Side-chain changes in a minibinder against thioredoxin peroxidase

The target was thioredoxin peroxidase, an enzyme that reduces peroxides. Its site combined a helical face with neighbouring strands and loops, presenting hydrophobic side chains among polar and charged ones.

Target sequence: MSHTAPDFKAQAVLDQEFVEVSLSKYRGKYVVLFFYPLDFTFVCPTEITAFSDRYKEFADMNTEVLGVSVDSQFSHLAWIQTDRKEGGLGDLAYPLVADLKKEISQAYGVLSPEGIALRGLYIIDKEGVIQASHASSPQ

Starting binder, 73 residues: QRLREEEKRLKKEKRKALAAGIRDFDSFADLVEALKRSRKGDDESTKRILKNLRREMERAFDQFLERLKKFIQ

Here is the predicted structure of the unmutated complex.
Amino acid sequence: MSHTAPDFKAQAVLDQEFVEVSLSKYRGKYVVLFFYPLDFTFVCPTEITAFSDRYKEFADMNTEVLGVSVDSQFSHLAWIQTDRKEGGLGDLAYPLVADLKKEISQAYGVLSPEGIALRGLYIIDKEGVIQASHASSPQ
Amino acid sequence: QRLREEEKRLKKEKRKALAAGIRDFDSFADLVEALKRSRKGDDESTKRILKNLRREMERAFDQFLERLKKFIQ
Repeated sequence: MSHTAPDFKAQAVLDQEFVEVSLSKYRGKYVVLFFYPLDFTFVCPTEITAFSDRYKEFADMNTEVLGVSVDSQFSHLAWIQTDRKEGGLGDLAYPLVADLKKEISQAYGVLSPEGIALRGLYIIDKEGVIQASHASSPQ
Repeated sequence: QRLREEEKRLKKEKRKALAAGIRDFDSFADLVEALKRSRKGDDESTKRILKNLRREMERAFDQFLERLKKFIQ
């Protein structure tokens, strides 16, 4: 059966600014919520940039995108200010959420023993219910 | 009732298709990252392989978006 997505409230980075986001703020919209391990650990952060490059298509479907890692909002800001040619993200069209206390990753069951998020993606409907998900598991 | 069971089955199949689309996209993105980590230089065969992988990733992303659009409707 479908599960209610755990709610959260956390600092995030959007448009070069620190903002507060909550999942329940997005009731009435679909949400693509995805998790990744750590900022600055990708040679090419292809998934994260693809969601940004294709963000208009999500917005046209009344769908928001949120990316989550255990890094602080300050790390997120530095990463979006780093050029893609240098392993950075460049500017993003959607918020990166700072799960610094690791509570979001733990509530979604993606917090690894090493204290970082496993990769995961959740499709959350307008009522806040998880309709589809994929999470990487250790081999 | 029978209609209710059919609607439930159709919804379950749409959820499976959506989840598969996410997995396909992740798989190609992982291959791109792995190849970029493993290569030291910009030789032409590596560039060709990366270009093909990025194209497959774009196709997987297109399919994911199409499935998401149908799921939301």

The binder's first helix reached the target's strand residues Leu121, Ile123 and Gln131 to His134, along with Arg119 in a loop. Its second helix lay mainly against the target's helical stretch from Thr46 to Met61. Every complex described here was modelled, and every binding outcome is a prediction from those models, not a measurement. Each change was made on the best design so far, the incumbent.

The first trial, Arg15Ser, was expected to bind about as well as the starting design. In the first helix, the arginine had rested against target Gln131 and hydrogen-bonded to its side chain and backbone, as well as to target Ser2. Serine kept only the backbone bond, but binder Lys11 gained a hydrogen bond to Gln131, which may have compensated. The change was not kept.

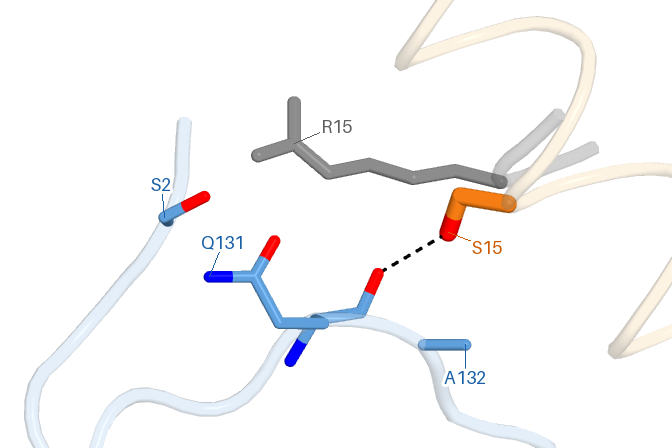
Arg15Ser, with the old side chain in gray, the new one in orange, and target Ser2, Gln131 and Ala132 in blue. Here and below, any dashes link polar atoms that lie close in one sampled model; the text follows the consensus of the predictions, so the two can differ.

Arg15Tyr, at the same position, was expected to be a much weaker binder. Tyrosine still hydrogen-bonded to target Gln131 and lay against it and Ala132, but the bonds to Ser2 and the Gln131 backbone were gone. Since serine had managed without Ser2, the lost backbone bond or the rigid bulk of the ring seemed the likelier cause.

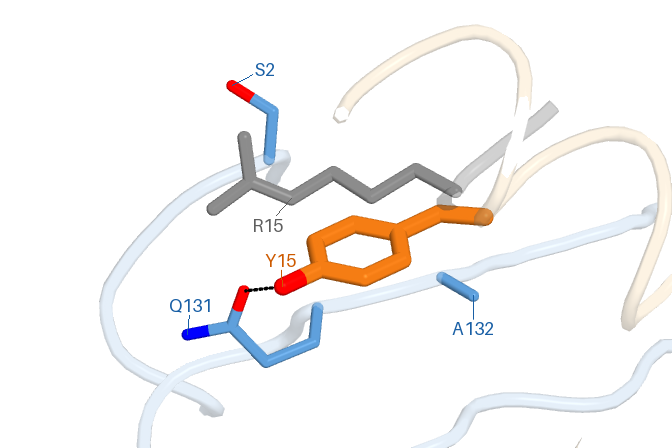
Arg15Tyr beside target Ser2, Gln131 and Ala132.

Ile72Val, at the end of the second helix, left predicted binding about level. Valine, one carbon smaller, still met target Tyr30 and Met61, although binder Leu68 lost touch with target Ile123. Either branched hydrophobic residue apparently served here, and the incumbent stood.

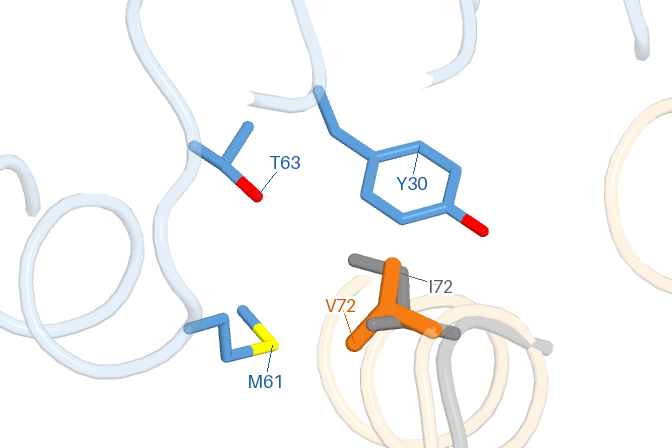
Ile72Val with target Tyr30, Met61 and Thr63.

With Asp62Ser, the design was expected to be neither a stronger nor a weaker binder. The salt bridge from this second-helix position to target Arg54 became a hydrogen bond, suggesting that a neutral polar partner was enough for that arginine. Asp62 stayed.

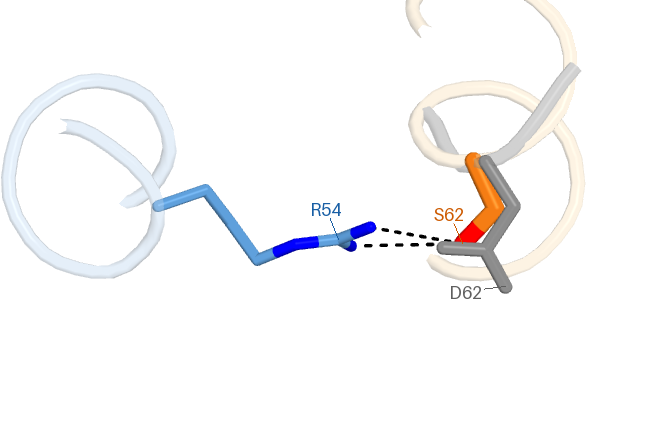
Asp62Ser next to target Arg54.

Ala19Thr also made no appreciable difference to predicted binding. The first-helix alanine had only grazed target Ser133 and His134. Threonine brushed Ala132 and Ser133 just as lightly, while binder Arg15 picked up a contact with Ala132. There seemed to be room for a slightly larger residue but little to gain, and the change was set aside.

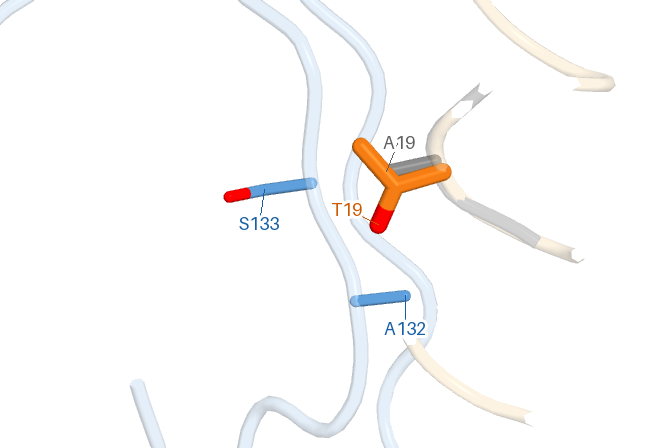
Ala19Thr near target Ala132 and Ser133.

Phe64Tyr was expected to give a far weaker binder. The phenylalanine had projected from the second helix onto target Phe58 and Ile123. The variant could not be placed reliably on the target, so its contacts were unknown. Tyrosine adds only a hydroxyl, and a plausible reading was that this hydrophobic patch offered that group neither space nor a hydrogen-bonding partner.

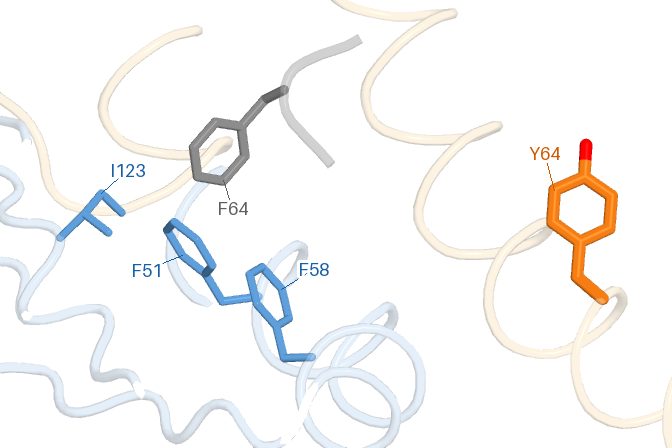
Phe64Tyr laid onto the incumbent's pose, with target Phe51, Phe58 and Ile123.

Next door, Leu65Lys was likewise expected to be a much weaker binder. Leucine had lain against target Glu57 and Phe58. Although a lysine might in principle pair with the glutamate, the modelling gave no dependable binding arrangement. Putting a charge where leucine had covered an aromatic ring probably cost more than such a pairing could repay.

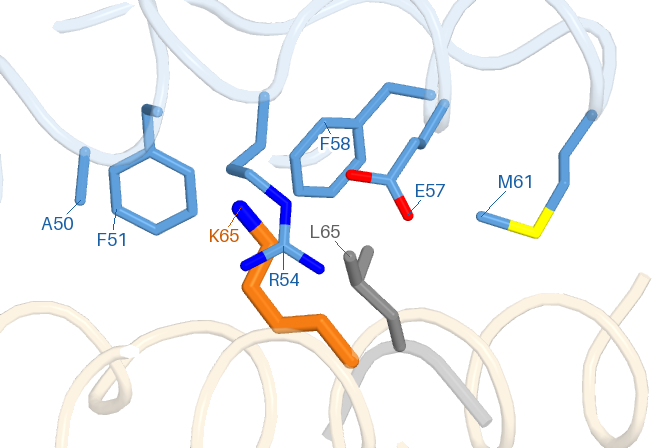
Leu65Lys superimposed on the incumbent's pose, among target residues including Arg54, Glu57, Phe58 and Met61.

Phe61Met was expected to bind on a par with the incumbent. The second-helix phenylalanine had nestled among target Ala50, Phe51, Arg54 and Phe58. Methionine reached all but Phe58, and binder Ile72 lost its contact with target Met61. A flexible hydrophobic chain seemed able to do most of the ring's work, but Phe61 was retained.

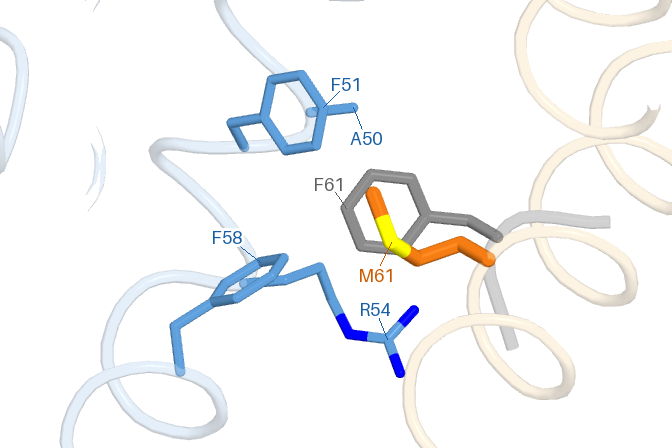
Phe61Met among target Ala50, Phe51, Arg54 and Phe58.

Predicted binding was essentially unchanged by Arg2His. Neither residue, at the start of the first helix, made a lasting contact with the target, so the trial said little about the interface. The starting design remained the incumbent.

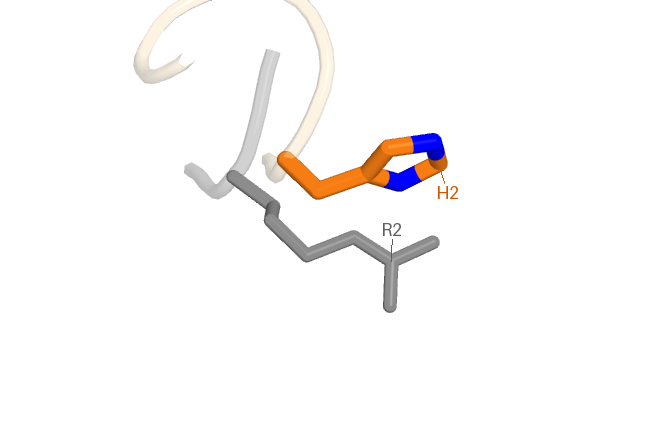
Arg2His, with no target residue close enough to be drawn.

Arg15Asp was expected to make a weaker binder. Aspartate touched target Ala132 but made none of the arginine's hydrogen bonds to Ser2 or Gln131. Further along, binder Ile22 lost target His134, while binder Phe25 gained target Thr46. Unlike arginine or serine, a charged aspartate side chain cannot donate a hydrogen bond, which may explain its poor match with Gln131.

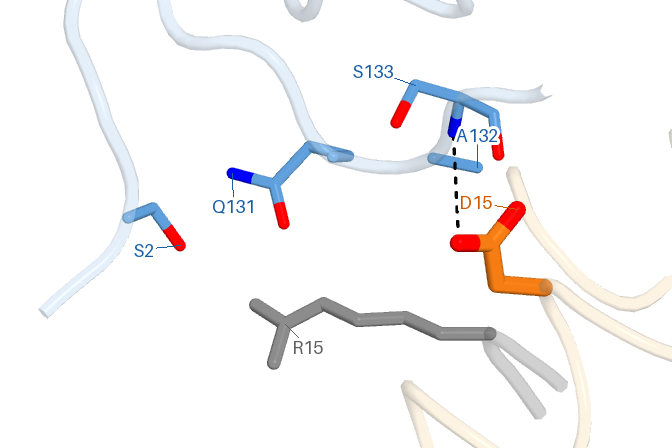
Arg15Asp alongside target Ser2, Gln131, Ala132 and Ser133.

Ile22Ala was expected to be a stronger binder, and it became the incumbent. The first-helix isoleucine had pressed on target Leu121 and His134, which alanine scarcely reached. However, binder Asp26 now lay against His134 and hydrogen-bonded to it, and binder Lys36 bonded to target Thr46, although binder Leu68 lost target Ile123. Removing bulk may have let the helix settle differently, so that the benefit came through other residues.

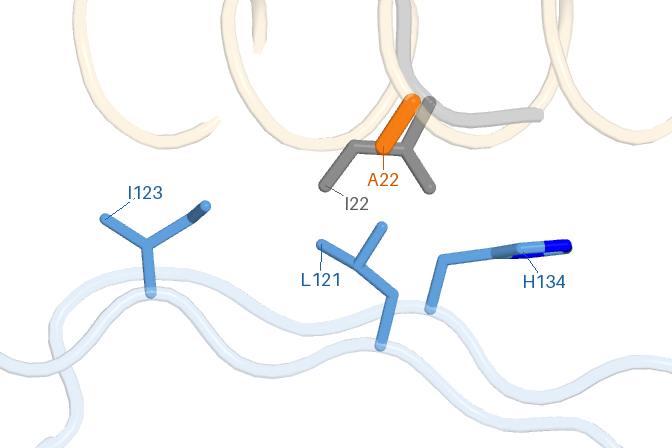
Ile22Ala facing target Leu121, Ile123 and His134.

On that Ala22 background, Arg23Lys was expected to be a weaker binder. Lysine kept the positive charge and the first-helix contact with target His134, but binder Phe25 lost its contact with target Phe51, and binder Lys36 its bond to target Thr46. Arginine's flat guanidinium group may have suited the histidine ring better than an amine did, though the local contacts did not show why.

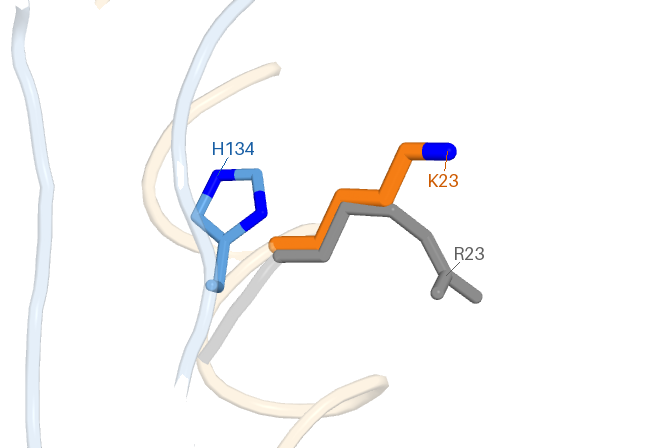
Arg23Lys beside target His134.

For Phe64Met, the expectation was a much weaker binder. No trustworthy complex emerged to show what replaced the ring's hydrophobic contacts. Together with the tyrosine result, this suggested that position 64 needed both the shape and the nonpolar character of phenylalanine. The same substitution had been tolerated at position 61, only a turn away.

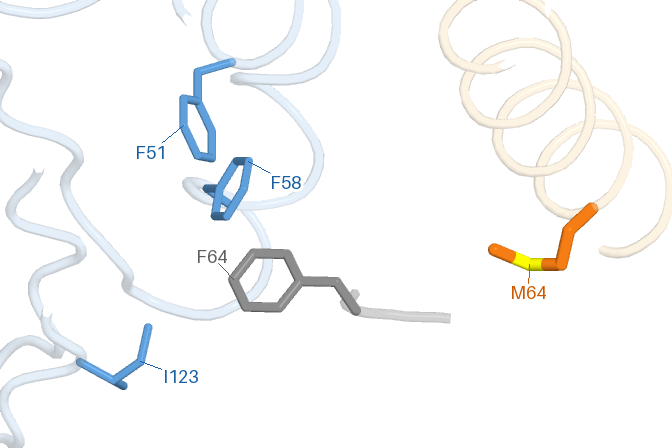
Phe64Met overlaid on the incumbent's pose, with target Phe51, Phe58 and Ile123.

Ala19Trp was expected to be a far weaker binder than the incumbent. Where alanine had skimmed the surface, tryptophan lay across target Leu121, Ala132, Ser133 and His134 and hydrogen-bonded to the Ser133 backbone. Binder Phe64 and Leu65 also gained contacts, with target Leu121 and Arg54 respectively. But binder Leu18 came away from target Ile123 and Ala132, and binder Arg15 traded its bond with the Gln131 side chain for one with the backbone. The large indole probably made its own contacts by disturbing the seating of its neighbours.

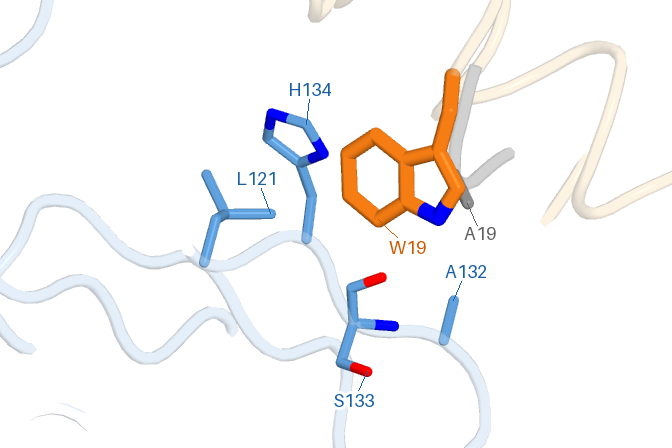
Ala19Trp with target Leu121, Ala132, Ser133 and His134.

Arg23Leu, too, was expected to yield a much weaker binder. Arginine had leaned on target His134, whereas the leucine variant found no convincing position on the target. Lysine had been less damaging, so a long, positively charged side chain appeared to matter here, even though no salt bridge to the target accounted for it.

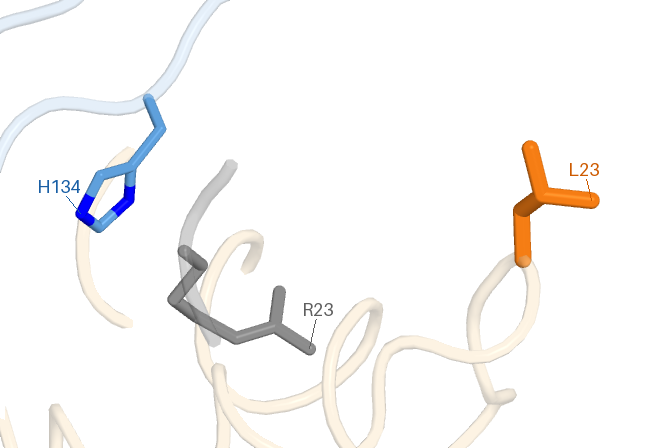
Arg23Leu placed on the incumbent's pose, near target His134.

With Asp26Leu, the design was expected to be a stronger binder. The first-helix aspartate had formed a salt bridge with target Arg119 and a hydrogen bond with His134, but it also sat close to the like-charged target Glu47. Leucine instead fitted against Arg119, Gly120, Leu121 and His134. Binder Ala29 now touched Arg119, binder Asp30 bonded to target Ser136, and binder Glu33 exchanged its hydrogen bonds to target Thr46 for a salt bridge with Arg119. Binder Phe25 lost target Ala50. The gain plausibly came from relieving repulsion and covering nonpolar surface while other acidic residues satisfied Arg119. Leu26 joined Ala22 in the new incumbent.

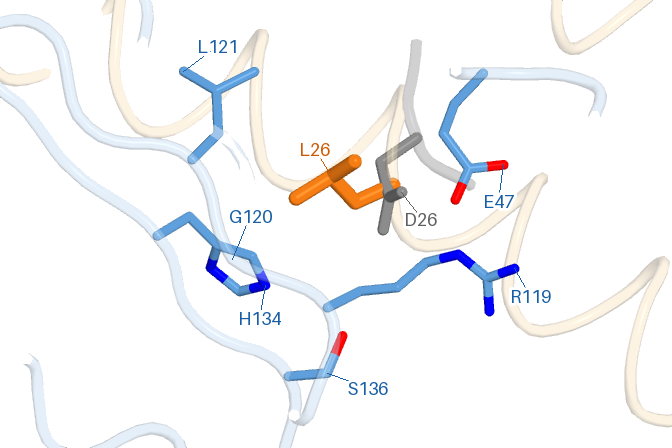
Asp26Leu among target Glu47, Arg119, Gly120, Leu121, His134 and Ser136.

Glu33Asp was expected to bind about as strongly as that incumbent. The shorter acid, further along the first helix, preserved both the contact with target Val43 and the salt bridge to Arg119. Side-chain length seemed to matter little, and Glu33 stayed.

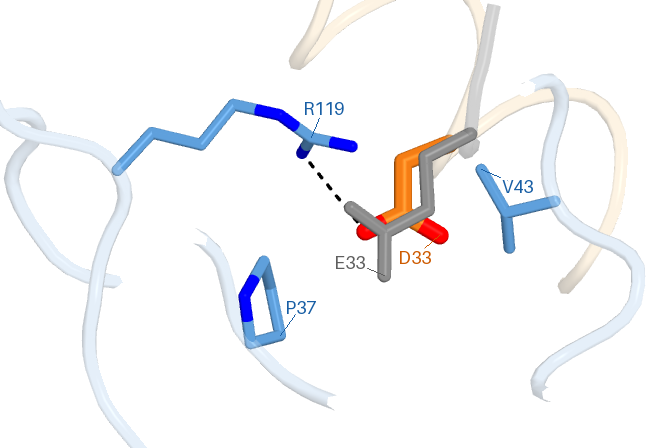
Glu33Asp near target Pro37, Val43 and Arg119.

Arg15Gln gave a binder of similar expected strength and was not adopted. Like the incumbent's arginine, glutamine rested on target Gln131 and hydrogen-bonded to it, and it added a bond to the backbone. As with serine, a neutral hydrogen-bond donor appeared sufficient.

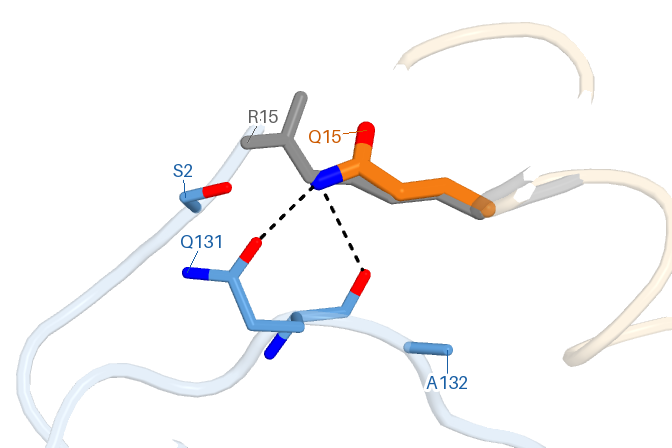
Arg15Gln beside target Ser2, Gln131 and Ala132.

The best design overall was Ile22Ala/Asp26Leu, which was expected to be a stronger binder than the start and had a confidently modelled interface.

Final sequence: QRLREEEKRLKKEKRKALAAGARDFLSFADLVEALKRSRKGDDESTKRILKNLRREMERAFDQFLERLKKFIQ

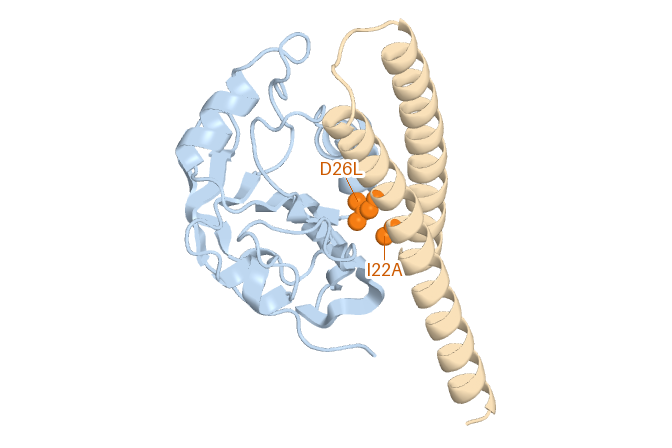
The whole final complex, with the target in pale blue, the binder in pale orange, and the changed side chains Ala22 and Leu26 as orange spheres.

Against this target, the predictions favoured a hydrophobic face on the binder's second helix, with Phe61, Phe64, Leu65, Leu68, Phe71 and Ile72 covering target Tyr30, Phe51, Phe58, Met61 and Ile123. Methionine at 61 and valine at 72 were acceptable, as was serine in place of the nearby Asp62, but position 64 accepted neither alternative to phenylalanine. On the first helix, they favoured a non-aromatic hydrogen-bond donor at 15 for target Gln131, small residues at 19 and 22, arginine at 23 against target His134, and leucine at 26 over target Leu121. Acidic residues at 30 and 33 paired with target Arg119, and either acid served at 33. The predictions argued against tyrosine or aspartate at 15, great bulk at 19, lysine or leucine at 23, an acid at 26 beside target Glu47, and added polarity at 64 or 65.